Client: This site on ATP synthase subunit delta from Akkermansia mixes oily side chains with acids and bases. How does a binder cover the former without stranding the latter away from water? I have a 71-residue minibinder.

Target: MKIGKDTQNAARRLFRLCMDGNAVAEDRVRLIARKIAERKPRNYAALLKAFSGMVEYAVKSRTATIQSAVPLTEEERSLIQAKLEARYGGALYYRWEVEPSLLAGVRIQVGDDVKDGSVRSRIDRLAAMARTLSN

Starting binder: QSSYYGLTREELVAGAAYIAEKERNGEELSGDELIRFLFYFTAYVLIMIEEPGYLSPAEKRVFDDMKSYPQ

Consultant: The binder lays its second helix across target Val29, Leu48 and Val55, while its Glu23 and Asp32 pair with target arginines. All structures and outcomes here are computed predictions, not measurements.

Client: What about Leu29Trp, in the loop before helix 2, with Ser68Tyr in helix 3?

Consultant: The candidate ranks about the same, so neither substitution is kept. Trp29 still touches target Arg30 but loses leucine's packing and backbone hydrogen bond with Glu26. Tyr68 gives up a backbone hydrogen bond to target Arg34. The contacts don't explain why these losses cost so little.

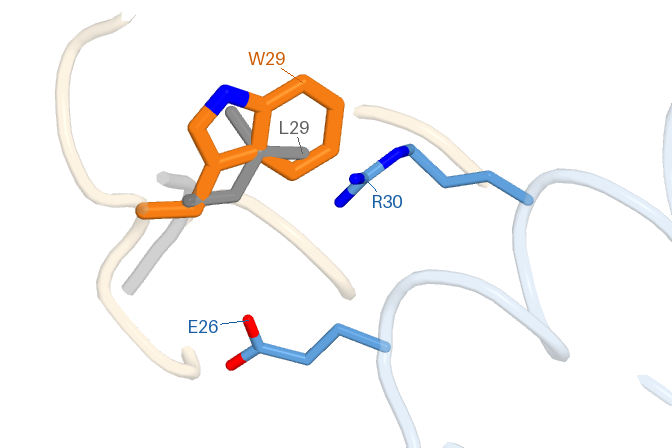
Leu29Trp beside target Glu26 and Arg30, with the old side chain gray, the new one orange and target residues blue. The close-ups each come from a single predicted structure, whose polar contacts are dashed; a bond that most other predictions lack is treated as absent in the text.

Client: And Glu23Asp in helix 1 with Gly31Trp in helix 2?

Consultant: That ranks worse. Glu23 formed salt bridges with target Arg30 and Arg34, and Gly31 grazed target Val59 and Tyr93. The variant has no reliable placement, so a shortened acid or a crowding tryptophan are only possible causes.

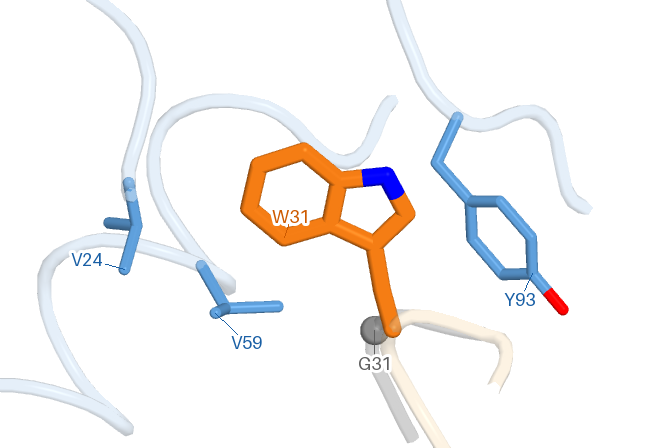
Gly31Trp with target Val24, Val59 and Tyr93.

Client: Leu29Lys together with Leu38Tyr, in helix 2?

Consultant: By the model, it is far less likely to bind, and its position is uncertain. Leu38 sat against target Val29, Ser52 and Val55, where tyrosine may be too bulky, though losing Leu29 could also matter.

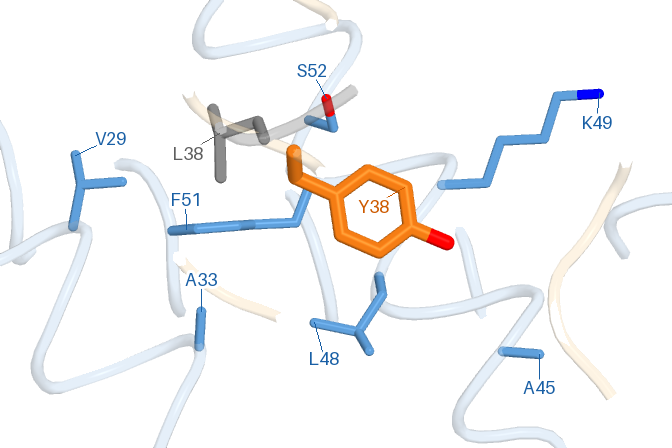
Leu38Tyr among target Val29, Leu48, Phe51 and Ser52.

Client: How about Ile49Glu in helix 2 and Tyr69Phe in the tail?

Consultant: The ranking hardly moves, and the start stays. Glu49 only brushes target Tyr44, which isoleucine rested on, while the ring at binder position 69 shifts from target Arg34 to Arg30.

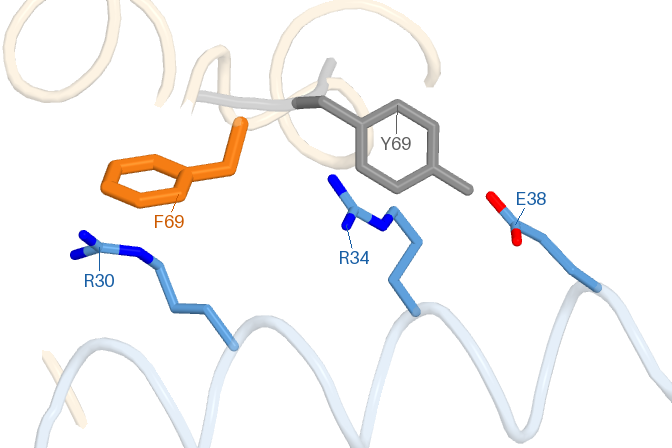
Tyr69Phe near target Arg30, Arg34 and Glu38.

Client: What does Phe41Ala do, in the middle of helix 2?

Consultant: The modelled interface deteriorates. The ring covered target Ala33, Arg34, Ala37 and Leu48, whereas alanine scarcely reaches Leu48. Binder Lys67 picks up target Ala37, apparently too little to replace that buried surface.

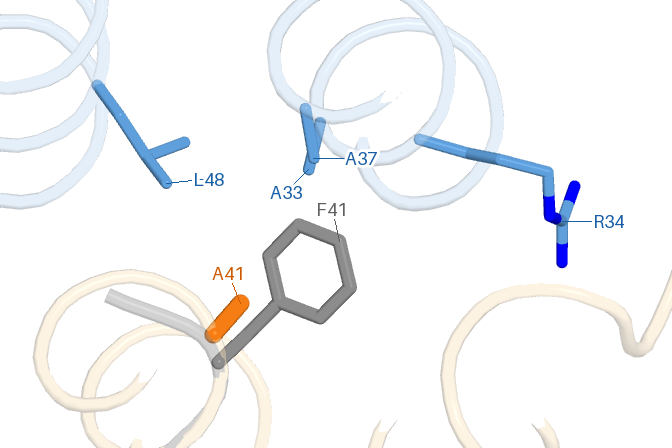
Phe41Ala facing target Ala33, Arg34, Ala37 and Leu48.

Client: Suppose Gly31Trp comes with the loop substitution Glu28Gly?

Consultant: It ranks worse, with no dependable binding arrangement. Glu28 only skimmed target Glu26, so little direct contact was at stake. Both candidates carrying Trp31 fall behind, which casts suspicion on its bulk without isolating it.

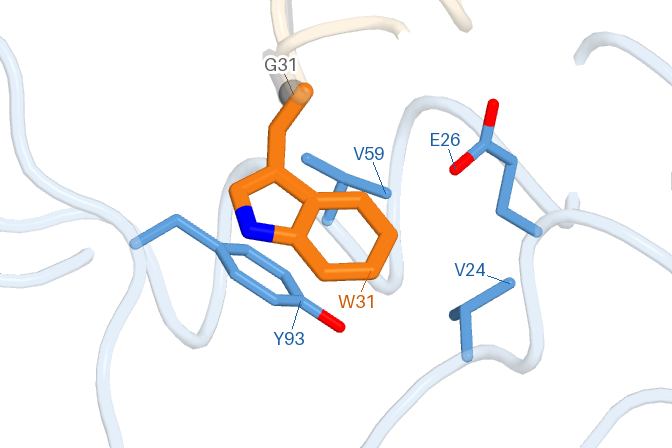
Gly31Trp with target Val24, Glu26, Val59 and Tyr93.

Client: And Glu23Leu alone?

Consultant: This ranks far better and becomes the best design so far. Leucine gives up the salt bridges to target Arg30 and Arg34 but still lies against Arg30. Binder Tyr69 gains a backbone hydrogen bond to that arginine, while binder Tyr5 leaves target Lys49. Exposed salt bridges often yield little, and leucine may better suit the arginine's hydrocarbon stem.

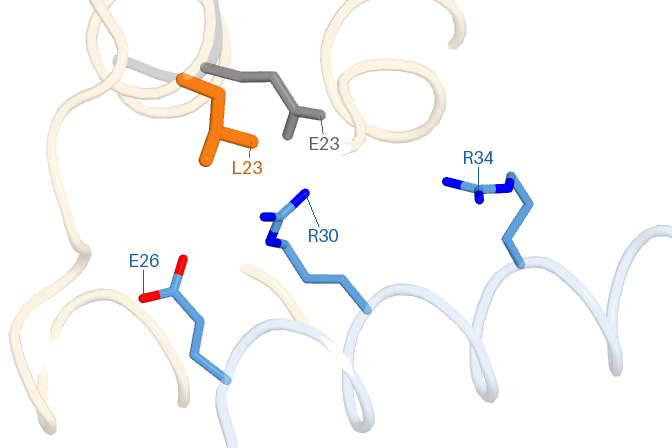
Glu23Leu beside target Glu26, Arg30 and Arg34.

Client: Building on that, Ile35Arg and Phe41Ile, both in helix 2?

Consultant: The modelled interface deteriorates sharply. Ile35 touched target Glu56, Val59 and Lys60; arginine keeps only Glu56 and brings its charge near target Arg95, probably a repulsion. Ile41 retains just target Ala37. Either substitution could be responsible.

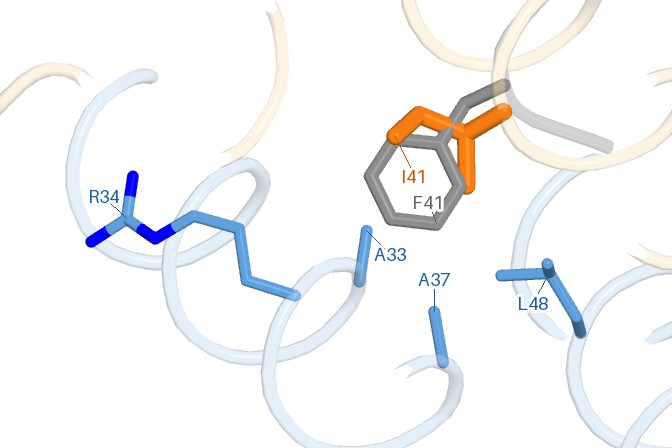
Phe41Ile facing target Ala33, Arg34, Ala37 and Leu48.

Client: What happens with Leu29Tyr?

Consultant: Binding becomes less likely, by the model. Tyrosine loses leucine's packing and backbone hydrogen bond with target Glu26, and binder Tyr69 loses its bond to target Arg30. The ring may unseat the loop, outweighing new contacts from binder Leu34 and Met66.

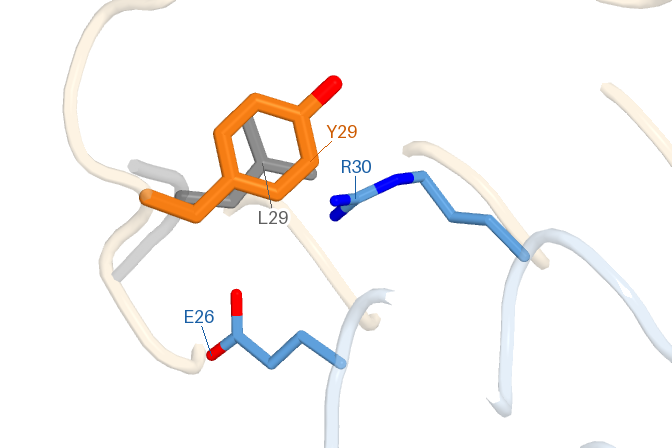
Leu29Tyr near target Glu26 and Arg30.

Client: Then Leu29Phe with Tyr69Gln?

Consultant: The pair ranks worse. Phe29 preserves the contacts with target Glu26 and adds Arg30, while Gln69 trades a backbone hydrogen bond to target Arg30 for a hydrogen bond to Arg34. These contacts offer no clear reason for the drop.

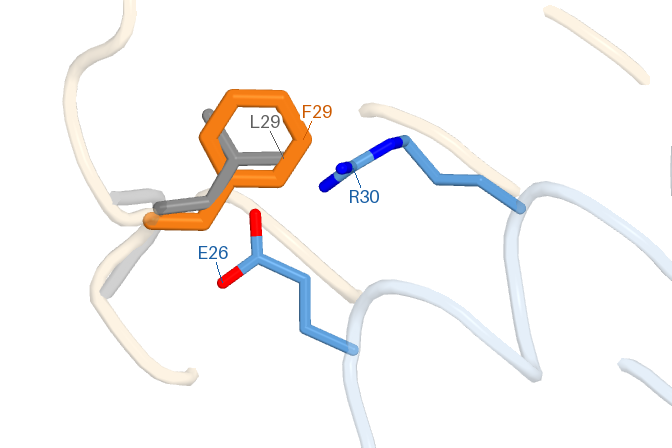
Leu29Phe near target Glu26 and Arg30.

Client: Glu28Trp plus Leu34Glu, early in helix 2?

Consultant: That candidate ranks far worse and cannot be placed with confidence. Leu34 nestled against target Glu26 and Val29, so an acid there would plausibly meet both a like charge and an oily surface. The tryptophan's share is unknown.

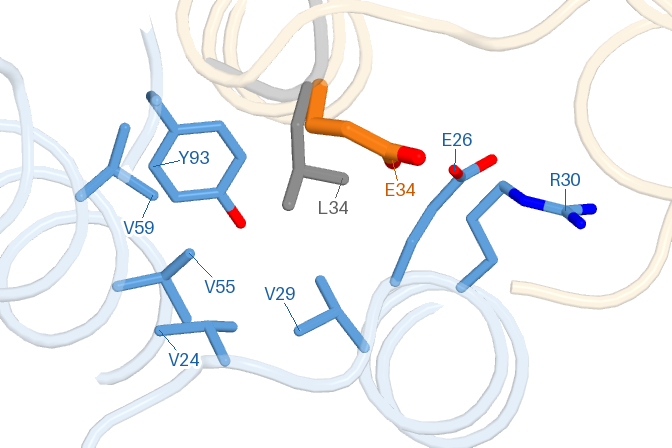
Leu34Glu, overlaid on the earlier design's pose, with target Glu26, Val29 and Val55.

Client: What about Glu28Pro with Phe41Ala?

Consultant: The modelled interface improves, and both join Leu23 in the best design so far. Pro28, like the glutamate, only skims target Glu26, and Ala41 again sheds the ring's contacts. However, binder Leu34, Phe37 and Leu38 gain target Val55, Ala33 and Phe51, respectively. Perhaps a stiffer loop and a smaller side chain let the helix settle closer. Phe41Ala alone hurt the start, so its effect may depend on Pro28 or Leu23.

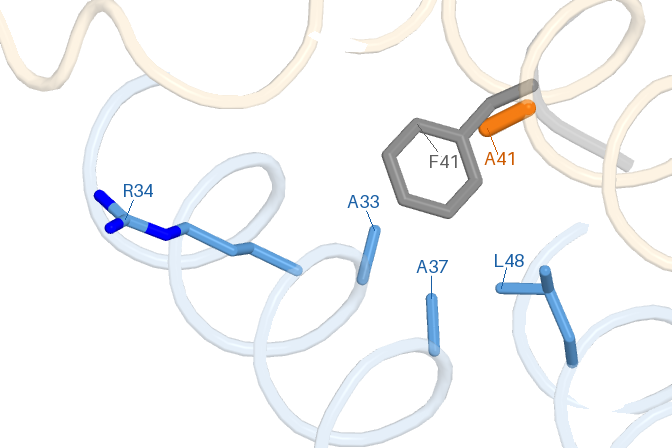
Phe41Ala with target Ala33, Arg34, Ala37 and Leu48.

Client: From there, Leu38Arg?

Consultant: It is far less likely to bind, by the model, and no trustworthy pose emerges. Leucine occupied a patch formed by target Val29, Phe51, Ser52 and Val55, which probably cannot accommodate a long, charged side chain.

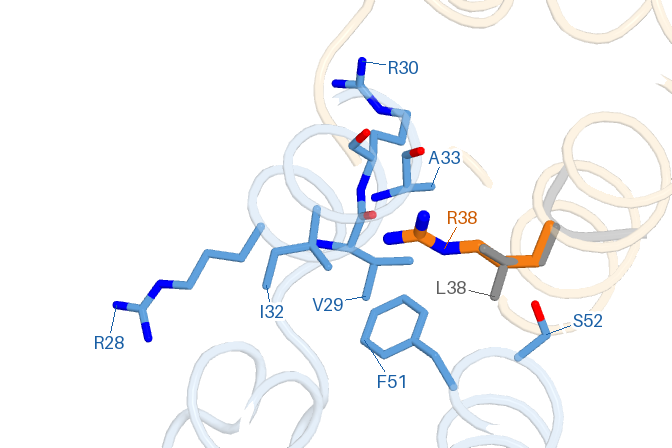
Leu38Arg, overlaid on the earlier design's pose, with target Val29, Arg30, Phe51 and Ser52.

Client: How does Ile35Asn fare?

Consultant: It ranks far worse, leaving the new contacts uncertain. Polar asparagine is presumably a poor substitute against target Val59 and the carbon stems of Glu56 and Lys60.

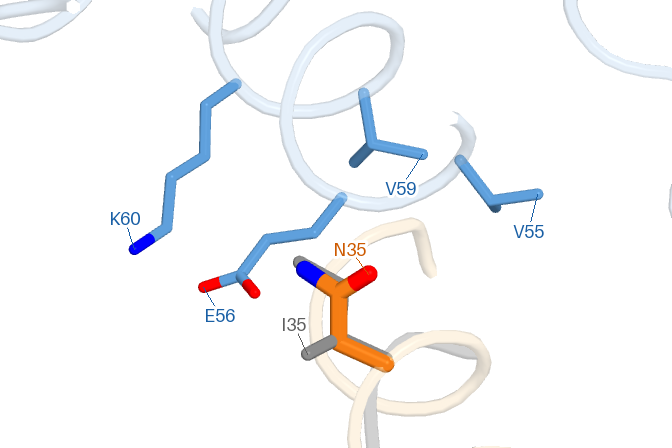
Ile35Asn, overlaid on the earlier design's pose, with target Glu56, Val59 and Lys60.

Client: And Ile35Phe?

Consultant: This too ranks far worse, without a settled placement. Phenylalanine is hydrophobic, so the surface around target Val59 seems to need isoleucine's size and shape as well as its oiliness.

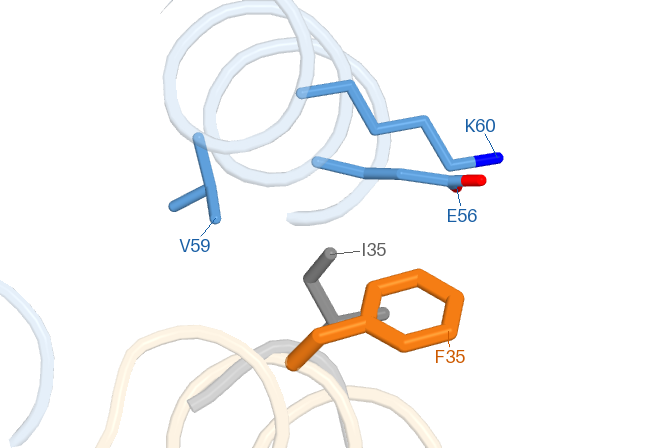
Ile35Phe beside target Glu56, Val59 and Lys60.

Client: What of the helix 2 neighbours, Phe37Gln and Leu38Asn?

Consultant: Predicted binding becomes much less likely, and the arrangement is unresolved. Phe37 covered target Arg30 and Ala33, next to the patch under binder Leu38. Two amides probably cost too much to strip of water, though their effects can't be separated.

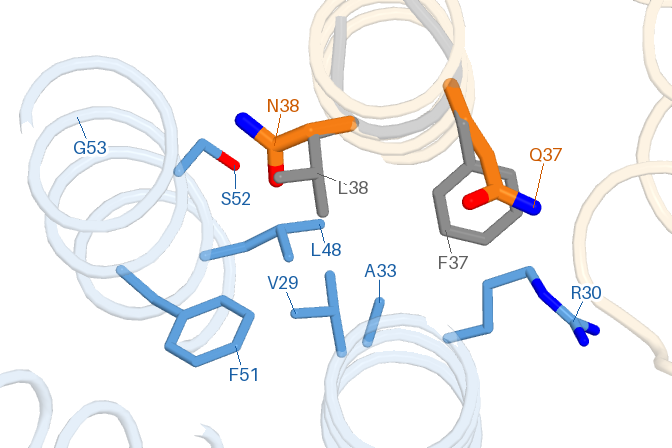
Leu38Asn and Phe37Gln, overlaid on the earlier design's pose, with target Val29, Arg30, Ala33 and Phe51.

Client: Tyr69Phe by itself?

Consultant: The ranking is essentially unchanged, so tyrosine stays. Phe69 keeps the backbone hydrogen bond to target Arg30, although binder Pro70 loses its own. The hydroxyl appears dispensable.

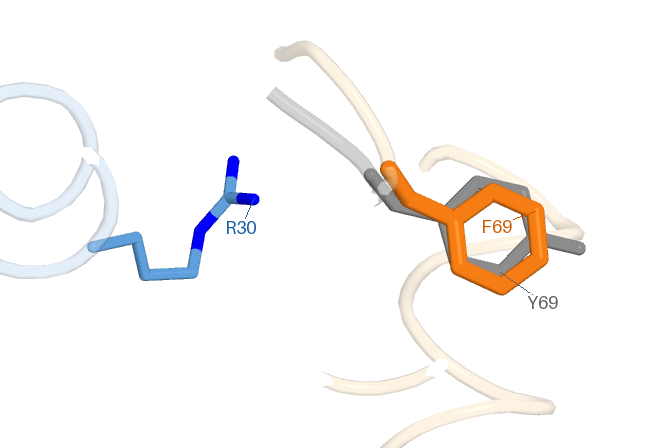
Tyr69Phe beside target Arg30.

Client: And Leu38Ser?

Consultant: It ranks about level and isn't carried forward. Serine keeps target Ser52 and Val55 but loses Val29 and Phe51. Meanwhile, binder Phe39 gains target Ser52 and Glu56, and binder Thr42 hydrogen-bonds to the backbone of target Leu48. A small residue may allow compensating contacts that larger replacements prevent.

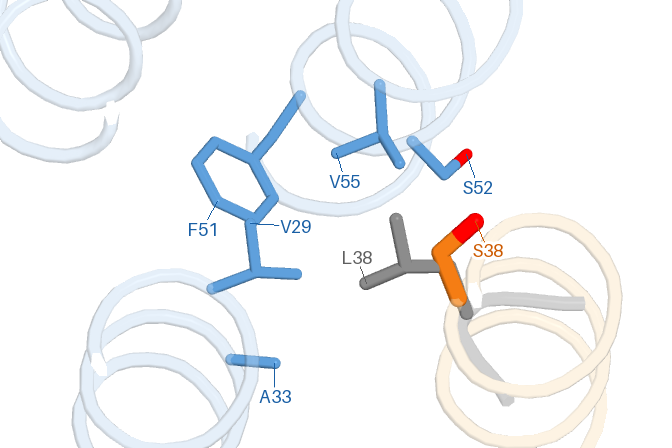
Leu38Ser among target Val29, Phe51, Ser52 and Val55.

Client: Which design is best overall?

Consultant: The one carrying Glu23Leu, Glu28Pro and Phe41Ala. It ranks far better than the start, with a confidently predicted interface.

Final binder: QSSYYGLTREELVAGAAYIAEKLRNGEPLSGDELIRFLFYATAYVLIMIEEPGYLSPAEKRVFDDMKSYPQ

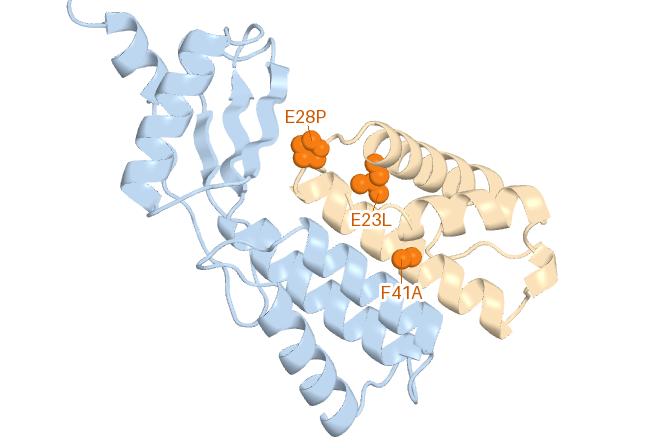
The whole final complex, with the target pale blue, the binder pale orange and side chains that differ from the start as orange spheres.

Client: So what does this target want from a binder?

Consultant: The predictions favor a mostly hydrophobic face on helix 2: Leu34 against target Val29 and Val55, Ile35 against target Val59, Phe37 over target Arg30 and Ala33, and Leu38 beside target Phe51. Binder Thr42, Val45 and Ile49 extend that face toward target Leu48 and Tyr44. Position 38 also tolerates serine, while alanine at 41 is favored only in the company of Leu23 and Pro28.

Around the edge, they favor leucine over glutamate at binder position 23, and leucine over tyrosine at 29. Polar contacts remain between binder Asp32 and target Arg95, and from the binder's backbone to target Glu26 and Arg30.

They argue against asparagine or phenylalanine at binder position 35 and arginine at 38. Less certainly, because these come only in pairs, they discourage Trp31, Glu34, Arg35, Gln37, and tyrosine or asparagine at 38.